# Side-chain changes in a nanobody against a Hyphomicrobiales helix-turn-helix protein

A methionine projects from a helix of the target, a helix-turn-helix protein from Hyphomicrobiales, into a site that mixes hydrophobic and polar side chains. The binder is a nanobody of 121 residues. All structures and binding effects described here are predicted by computation, and none is measured in a laboratory.

Target sequence: MTGRDFSLLAAQIRAARGLLGWSQDYLAKGCKMHRSTLADLEGGKREPHEATLSVLMNELAAAGIQFTETGVQFRKWPPKTYVPSGVKSKK

Starting nanobody: QVQLVESGGGVVQPGRSLRLSCAASGFTLSYFIVGWYRQAPGKQRELVASIFELLGKINYADSVKGRFTISRDNSKNTMYLQMNSLKPEDTAVYYCAKIDVYSDGSEVDYWGQGTQVTVSS

In silico complex, binder last:
């Protein structure tokens, strides 16, 4: 949407990755997206596509991340082990 | 453990208003696509309204545009459906839902238990 600022969301996503100890490649693979798509989203410069953002938010939530007003946290410590959907064996 | 709990249903006369509430736990509403579906007797569930606050996107079914308003109160992790100018055709069980959107469609991830709305004389 025109005029929306995505810098906070981008920072929260980078922080969530940090909490999980995941590389940008690992999260992107887990969400079945190109690394460049995730890098663009983590740059906070453009509005992400709805489906892209929806998948990303769902994967982070499944991994135990809760988004707060200005940050992120684990819902419960210690978090359960979670393997993202796109990293799991497909064959 | 995601939970969605609806309330606010009831029996009302045509032309009156109701406000439905959906209290969410296990996730933060404003970061996900959430909305309201309804199922009238003998019919399939249909999307009534949805909101993706992160993108500022709100959608309504054509049959409710101008009469229904979806909103939320993030401090209570609760979303609402304000239903004005109710018609007998709005009679249904109303469900709140957490919705997953894909490039080629959507599906509901979690449903609430439902709340009955009956509009009759």
């Amino acid at each position: 949407m025109t005029g929306r600022d995505f810098s906070l969301l981008a920072a929260q996503i980078r922080a969530a990755r940090g909490l999980l100890g995941w590389s940008q490649d690992y999260l992107a693979k887990g969400c079945k997206m190109h690394r460049s798509t995730l890098a663009d989203l983590e740059g906070g410069k453009r509005e992400p596509h709805e489906a892209t953002l929806s998948v990303l938010m769902n994967e982070l939530a499944a991994a135990g991340i809760q988004f707060t007003e200005t940050g992120v946290q684990f819902r419960k410590w210690p978090p359960k082990t979670y393997v993202p959907s796109g990293v799991k064996s497909k064959k | 453990q995601v939970q969605l709990v609806e309330s606010g249903g009831g029996v009302v006369q045509p032309g009156r208003s109701l406000r439905l509430s959906c209290a969410a736990s296990g996730f933060t509403l404003s970061y996900f696509i959430v909305g309201w579906y309804r199922q009238a007797p003998g019919k399939q569930r249909e999307l009534v309204a949805s909101i993706f606050e992160l993108l500022g996107k709100i959608n309504y079914a054509d049959s409710v545009k101008g009469r229904f308003t979806i909103s939320r109160d993030n401090s209570k992790n609760t979303m609402y459906l304000q239903m004005n100018s109710l018609k007998p055709e709005d009679t249904a069980v109303y469900y709140c839902a957490k919705i997953d959107v894909y490039s080629d469609g959507s599906e509901v991830d979690y449903w609430g238990q439902g709340t009955q709305v009956t509009v009759s004389s």

Numbering runs sequentially along each chain and follows no antibody scheme. Each candidate changes the binding loops (CDR1 to CDR3) of the working design, the best nanobody so far.

## 1. Leucine 54 to phenylalanine

Leu54 in CDR2 rests against target Leu9, Leu53 and Met57, and its backbone hydrogen-bonds to target Arg4. Assessed with phenylalanine here, the binder is predicted to fall far short of the starting design. No reliable bound structure emerges. The ring is probably too large for this hydrophobic patch.

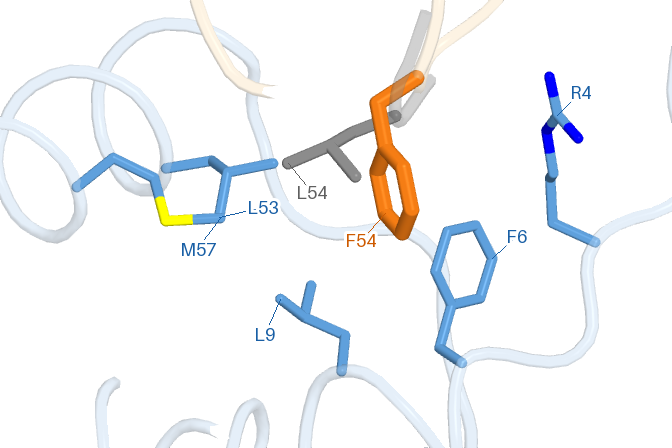
Leucine 54 to phenylalanine, with the old side chain in gray, the new one in orange, and target Arg4, Leu9, Leu53 and Met57 in blue. These views use one predicted model apiece and draw its polar contacts as dashes; the text counts only contacts that most of the models share.

## 2. Aspartate 100 to glutamine

Asp100 in CDR3 hydrogen-bonds to target Asn58. When glutamine takes its place, predicted affinity rises, and the change is carried forward. Gln100 keeps the hydrogen bond and also lies against Asn58, suggesting that an uncharged side chain able to pack there is a better fit.

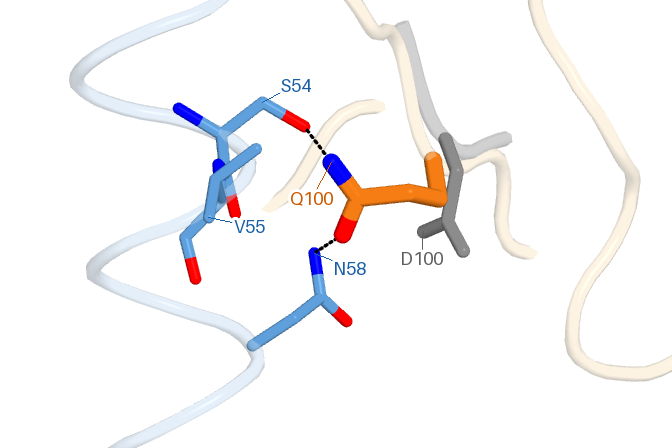
Aspartate 100 to glutamine, beside target Ser54, Val55 and Asn58.

## 3. Leucine 54 to glutamate

In the working design, Leu54 contacts target Leu9, Leu53 and Met57. The prediction for glutamate is a large loss of binding. The binder cannot be placed with confidence, plausibly because burying a carboxylate among nonpolar side chains is costly.

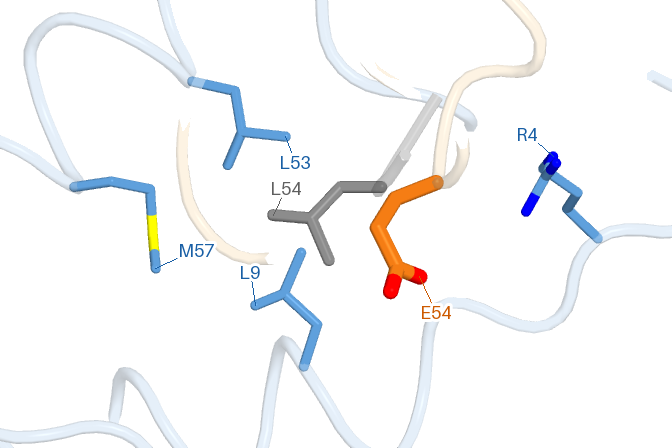
Leucine 54 to glutamate, overlaid on the earlier design's pose, with target Leu9, Leu53 and Met57.

## 4. Tyrosine 31 to asparagine

Tyr31 in CDR1 touches target Leu9, Gln12, Met57 and Phe67, and hydrogen-bonds to target Gln12 and the Thr68 backbone. After the change to asparagine, the binder is expected to hold on about as tightly as the working design, which keeps tyrosine.

Asn31 still touches Met57 and Phe67 and hydrogen-bonds to the Phe67 backbone. Binder Lys57 gains a salt bridge to target Glu47, and binder Gln100 reaches target Ser54. Meanwhile, binder Thr28 and Glu53 lose their hydrogen bonds to target Phe67 and Arg4, respectively, and binder Leu55 leaves Glu47. These shifts may roughly cancel.

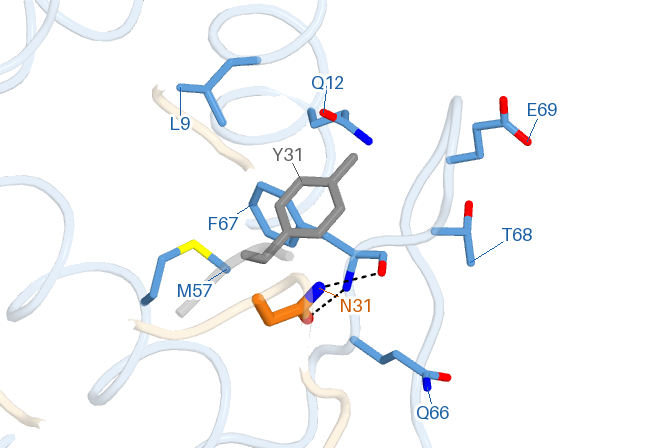
Tyrosine 31 to asparagine, with target Leu9, Gln12, Met57, Phe67 and Thr68.

## 5. Glutamine 100 to serine and valine 101 to tryptophan

Binder Gln100 touches and hydrogen-bonds to target Asn58, while Val101 touches target Ala51 and makes a backbone hydrogen bond to target Ser54. This candidate's modelled binding greatly underperforms the working design. It yields no dependable complex. Tryptophan may crowd the helix, or serine may give up packing, but the effects cannot be separated.

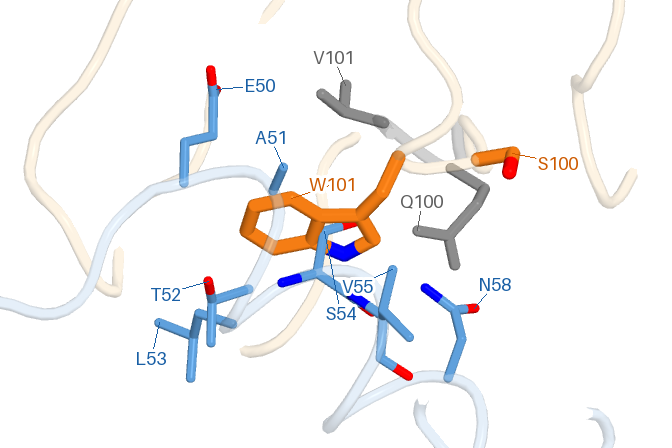
Glutamine 100 to serine and valine 101 to tryptophan, overlaid on the earlier design's pose, with target Ala51, Ser54 and Asn58.

## 6. Phenylalanine 32 to methionine

Phe32 in CDR1 covers target Met57, Asn58 and Ala61. Methionine, compared with the working design, is predicted to reduce affinity. Met32 retains Met57 and Asn58 but loses Ala61, so a flexible chain seems to cover this helix face less well than a ring.

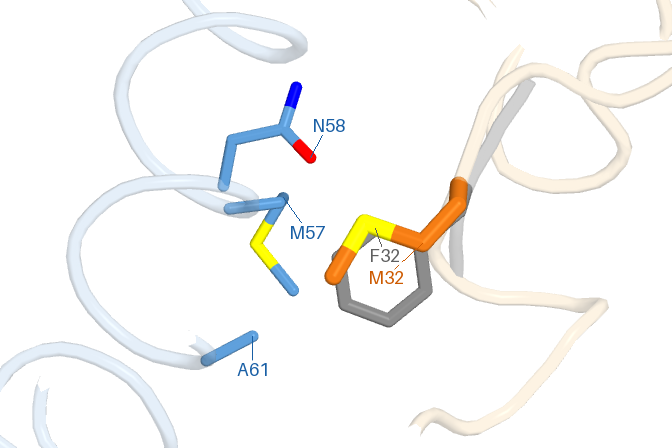
Phenylalanine 32 to methionine, beside target Met57, Asn58 and Ala61.

## 7. Leucine 55 to serine

Leu55 in CDR2 nestles among target Phe6, Glu47, Pro48, Glu50 and Leu53. Assessed with serine, the binder is computed to underperform the working design by a wide margin. Its placement becomes uncertain, likely because a small polar residue cannot replace leucine's broad nonpolar contact.

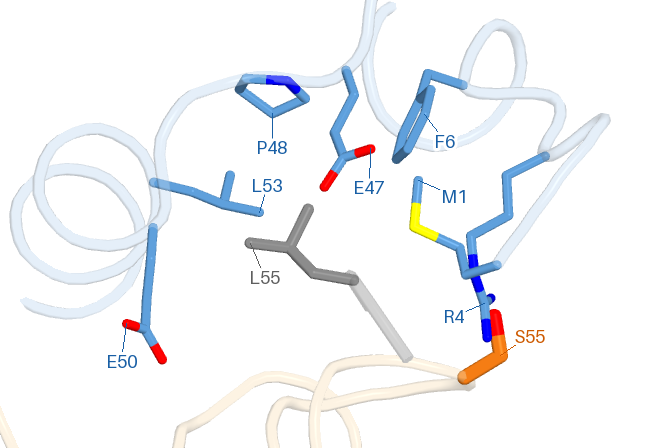
Leucine 55 to serine, overlaid on the earlier design's pose, with target Phe6, Glu47, Pro48, Glu50 and Leu53.

## 8. Phenylalanine 32 to serine

Binder Phe32 spans target Met57, Asn58 and Ala61. When serine replaces it, predicted affinity falls sharply. No trustworthy binding arrangement results. Serine offers much less nonpolar surface than methionine, which may explain the heavier penalty.

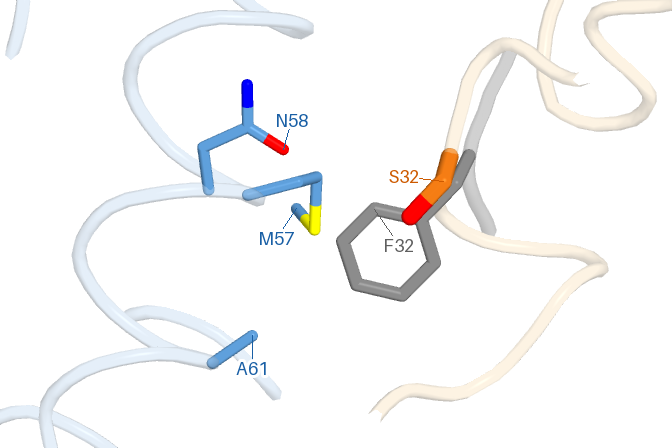
Phenylalanine 32 to serine, with target Met57, Asn58 and Ala61.

## 9. Tyrosine 102 to threonine

Tyr102 in CDR3 leans on target Val55. The prediction for threonine is essentially unchanged binding, and tyrosine stays. Thr102 maintains the contact, and binder Phe52 gains one with target Ser54. Reaching Val55 apparently does not require a ring.

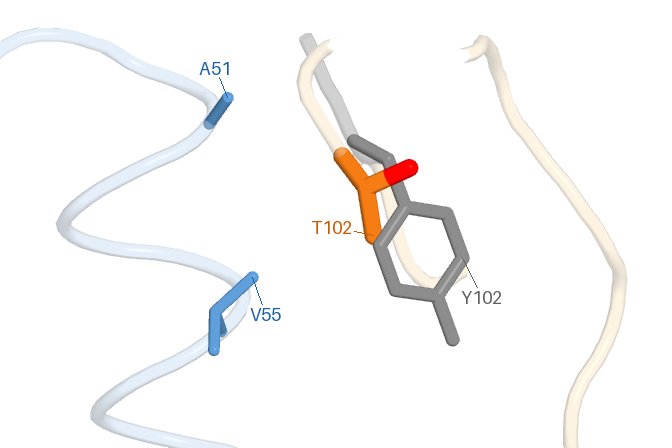
Tyrosine 102 to threonine, near target Ala51 and Val55.

## 10. Glutamate 53 to aspartate

Glu53 in CDR2 hydrogen-bonds through its backbone to target Arg4. After the change to aspartate, the modelled binder holds on about as tightly as the working design, which retains glutamate. Asp53 makes the same backbone bond, so side-chain length probably matters little.

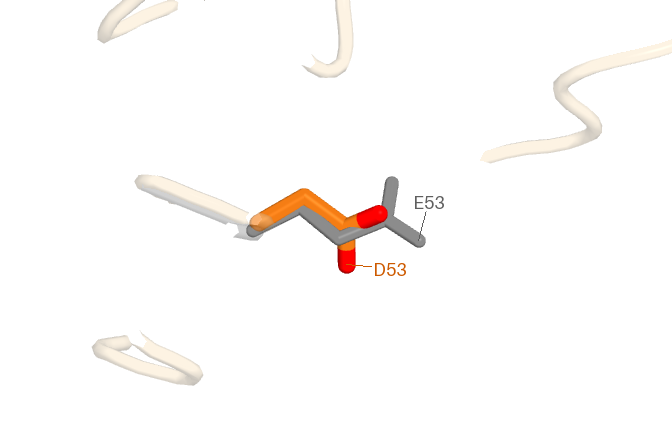
Glutamate 53 to aspartate, with no target residue near enough to draw.

## 11. Phenylalanine 27 to histidine

Phe27 in CDR1 only grazes target Gln66. The histidine candidate's predicted binding underperforms the working design. His27 contacts target Ala61 and Arg75, while binder Glu53 loses its backbone bond to target Arg4. That bond also disappears in candidate 4 without a net penalty, so the contacts do not readily explain the result.

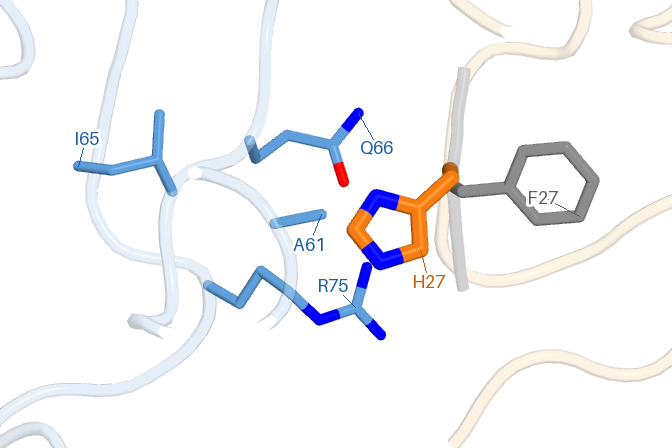
Phenylalanine 27 to histidine, with target Ala61, Gln66 and Arg75.

## 12. Threonine 28 to methionine and leucine 54 to isoleucine

Thr28 in CDR1 hydrogen-bonds to target Gln66 and the Phe67 backbone, and binder Leu54 touches target Leu9, Leu53 and Met57. The pair of changes, compared with the working design, is predicted to enhance affinity, and both are carried forward.

Met28 trades the hydrogen bonds for packing against target Thr68, and Ile54 touches only Leu9. Binder Phe52 gains contact with target Ser54, while binder Lys57 meets target Glu50 and forms a salt bridge with target Glu47. CDR2 may settle more favorably overall, but neither change can be credited alone.

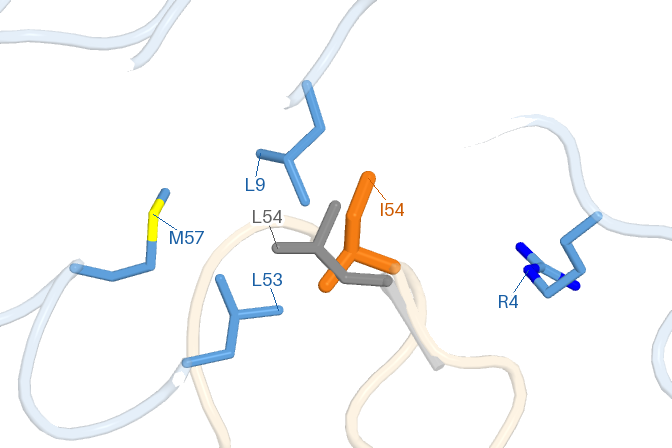
Leucine 54 to isoleucine, with target Arg4, Leu9, Leu53 and Met57.

## 13. Glutamine 100 to valine

Binder Gln100 now rests against target Asn58 without a hydrogen bond. Assessed with valine, the binder is predicted to outperform the working design, and the change is kept. Val100 preserves the contact, although the salt bridge from binder Lys57 to target Glu47 disappears. A compact side chain may provide similar packing while losing less freedom of motion on binding.

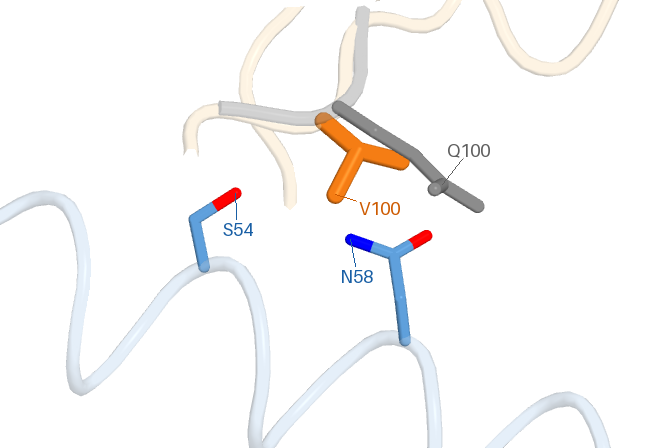
Glutamine 100 to valine, beside target Ser54 and Asn58.

## 14. Tyrosine 102 to tryptophan

Binder Tyr102 still touches target Val55. When tryptophan goes in, computed affinity falls. Trp102 also touches Val55, so the contacts leave the loss unexplained. Since threonine is tolerated, excess bulk is one possibility.

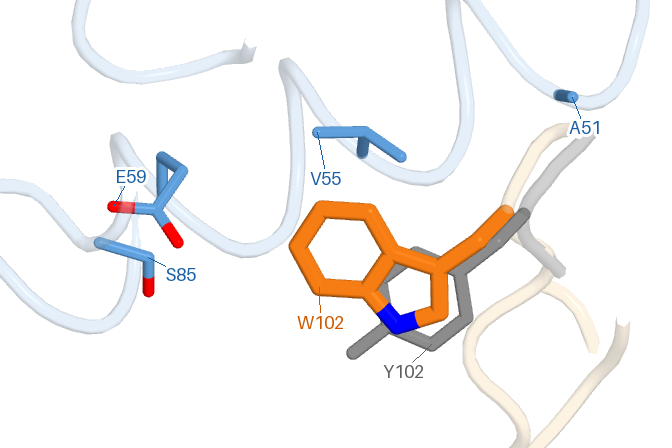
Tyrosine 102 to tryptophan, with target Ala51, Val55, Glu59 and Ser85.

## 15. Isoleucine 33 to leucine and leucine 55 to asparagine

Ile33 in CDR1 contacts target Glu50, and binder Leu55 sits among target Phe6, Glu47, Pro48, Glu50 and Leu53. The prediction for this pair is a large loss of binding. The model gives no reliable placement. A polar residue at binder position 55 is the likelier cause, given candidate 7, though Leu33 may contribute.

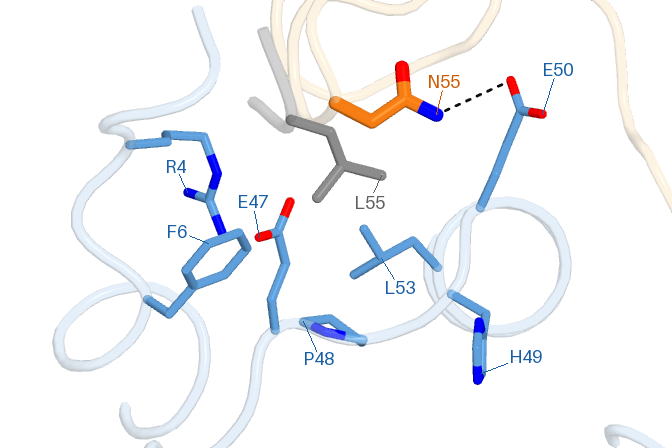
Leucine 55 to asparagine, with target Phe6, Glu47, Pro48, Glu50 and Leu53.

## 16. Phenylalanine 32 to aspartate

Binder Phe32 lies across target Met57, Asn58 and Ala61. After the change to aspartate, the binder is expected to hold on far more loosely than the working design. Asp32 only brushes Met57. Binder Tyr31 and Lys98 lose their hydrogen bonds to target Thr68 and Asn58, respectively, although binder Glu53 regains its backbone bond to target Arg4. A short, charged side chain probably leaves the helix poorly covered and unsettles its neighbors.

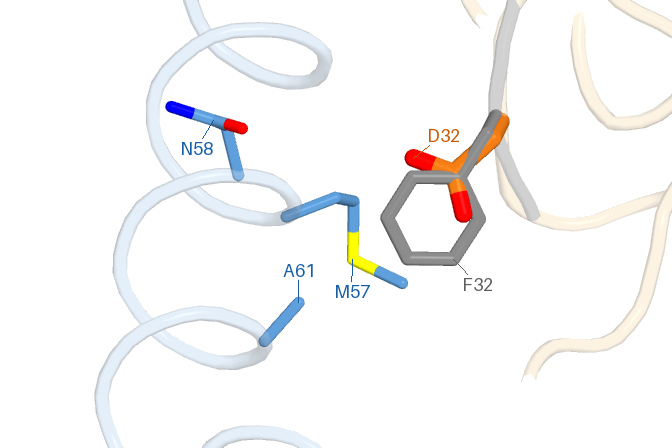
Phenylalanine 32 to aspartate, beside target Met57, Asn58 and Ala61.

## The resulting design and what the predictions favor

Candidate 13 is the best overall, with predicted binding far stronger than that of the start. It carries threonine 28 to methionine, leucine 54 to isoleucine and aspartate 100 to valine.

Final nanobody: QVQLVESGGGVVQPGRSLRLSCAASGFMLSYFIVGWYRQAPGKQRELVASIFEILGKINYADSVKGRFTISRDNSKNTMYLQMNSLKPEDTAVYYCAKIVVYSDGSEVDYWGQGTQVTVSS

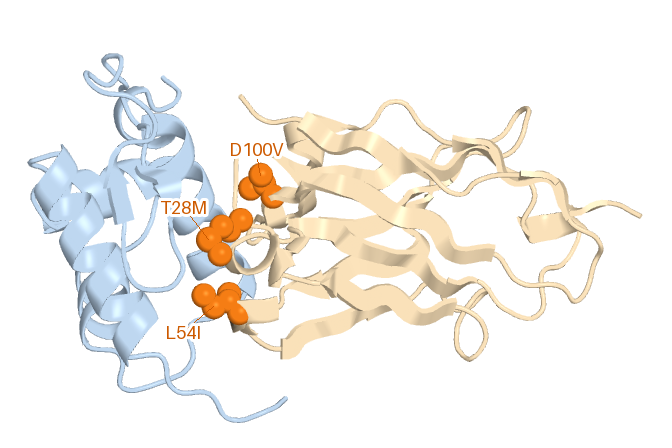
The whole final complex, with the target in pale blue, the binder in pale orange and side chains that differ from the start as orange spheres.

The predictions favor closely fitted hydrophobic side chains, and the final interface is modelled with confidence. Binder position 32 does best with phenylalanine across target Met57, Asn58 and Ala61. Position 55 favors leucine between target Phe6, Pro48 and Leu53, and position 54 suits leucine or isoleucine near target Leu9. At position 100, facing target Asn58, glutamine improves on aspartate, and compact valine improves on glutamine.

Binder Met28, Ile33, Phe52, Lys57, Lys98 and Val101 add contacts whose individual worth is untested. There is some latitude elsewhere, as the binder tolerates asparagine at 31, aspartate at 53 and threonine at 102.

The predictions argue against small polar or acidic residues at binder position 32 and, less strongly, methionine there. They also disfavor phenylalanine or glutamate at 54, small polar residues at 55, histidine at 27, tryptophan at 102, and serine at 100 combined with tryptophan at 101.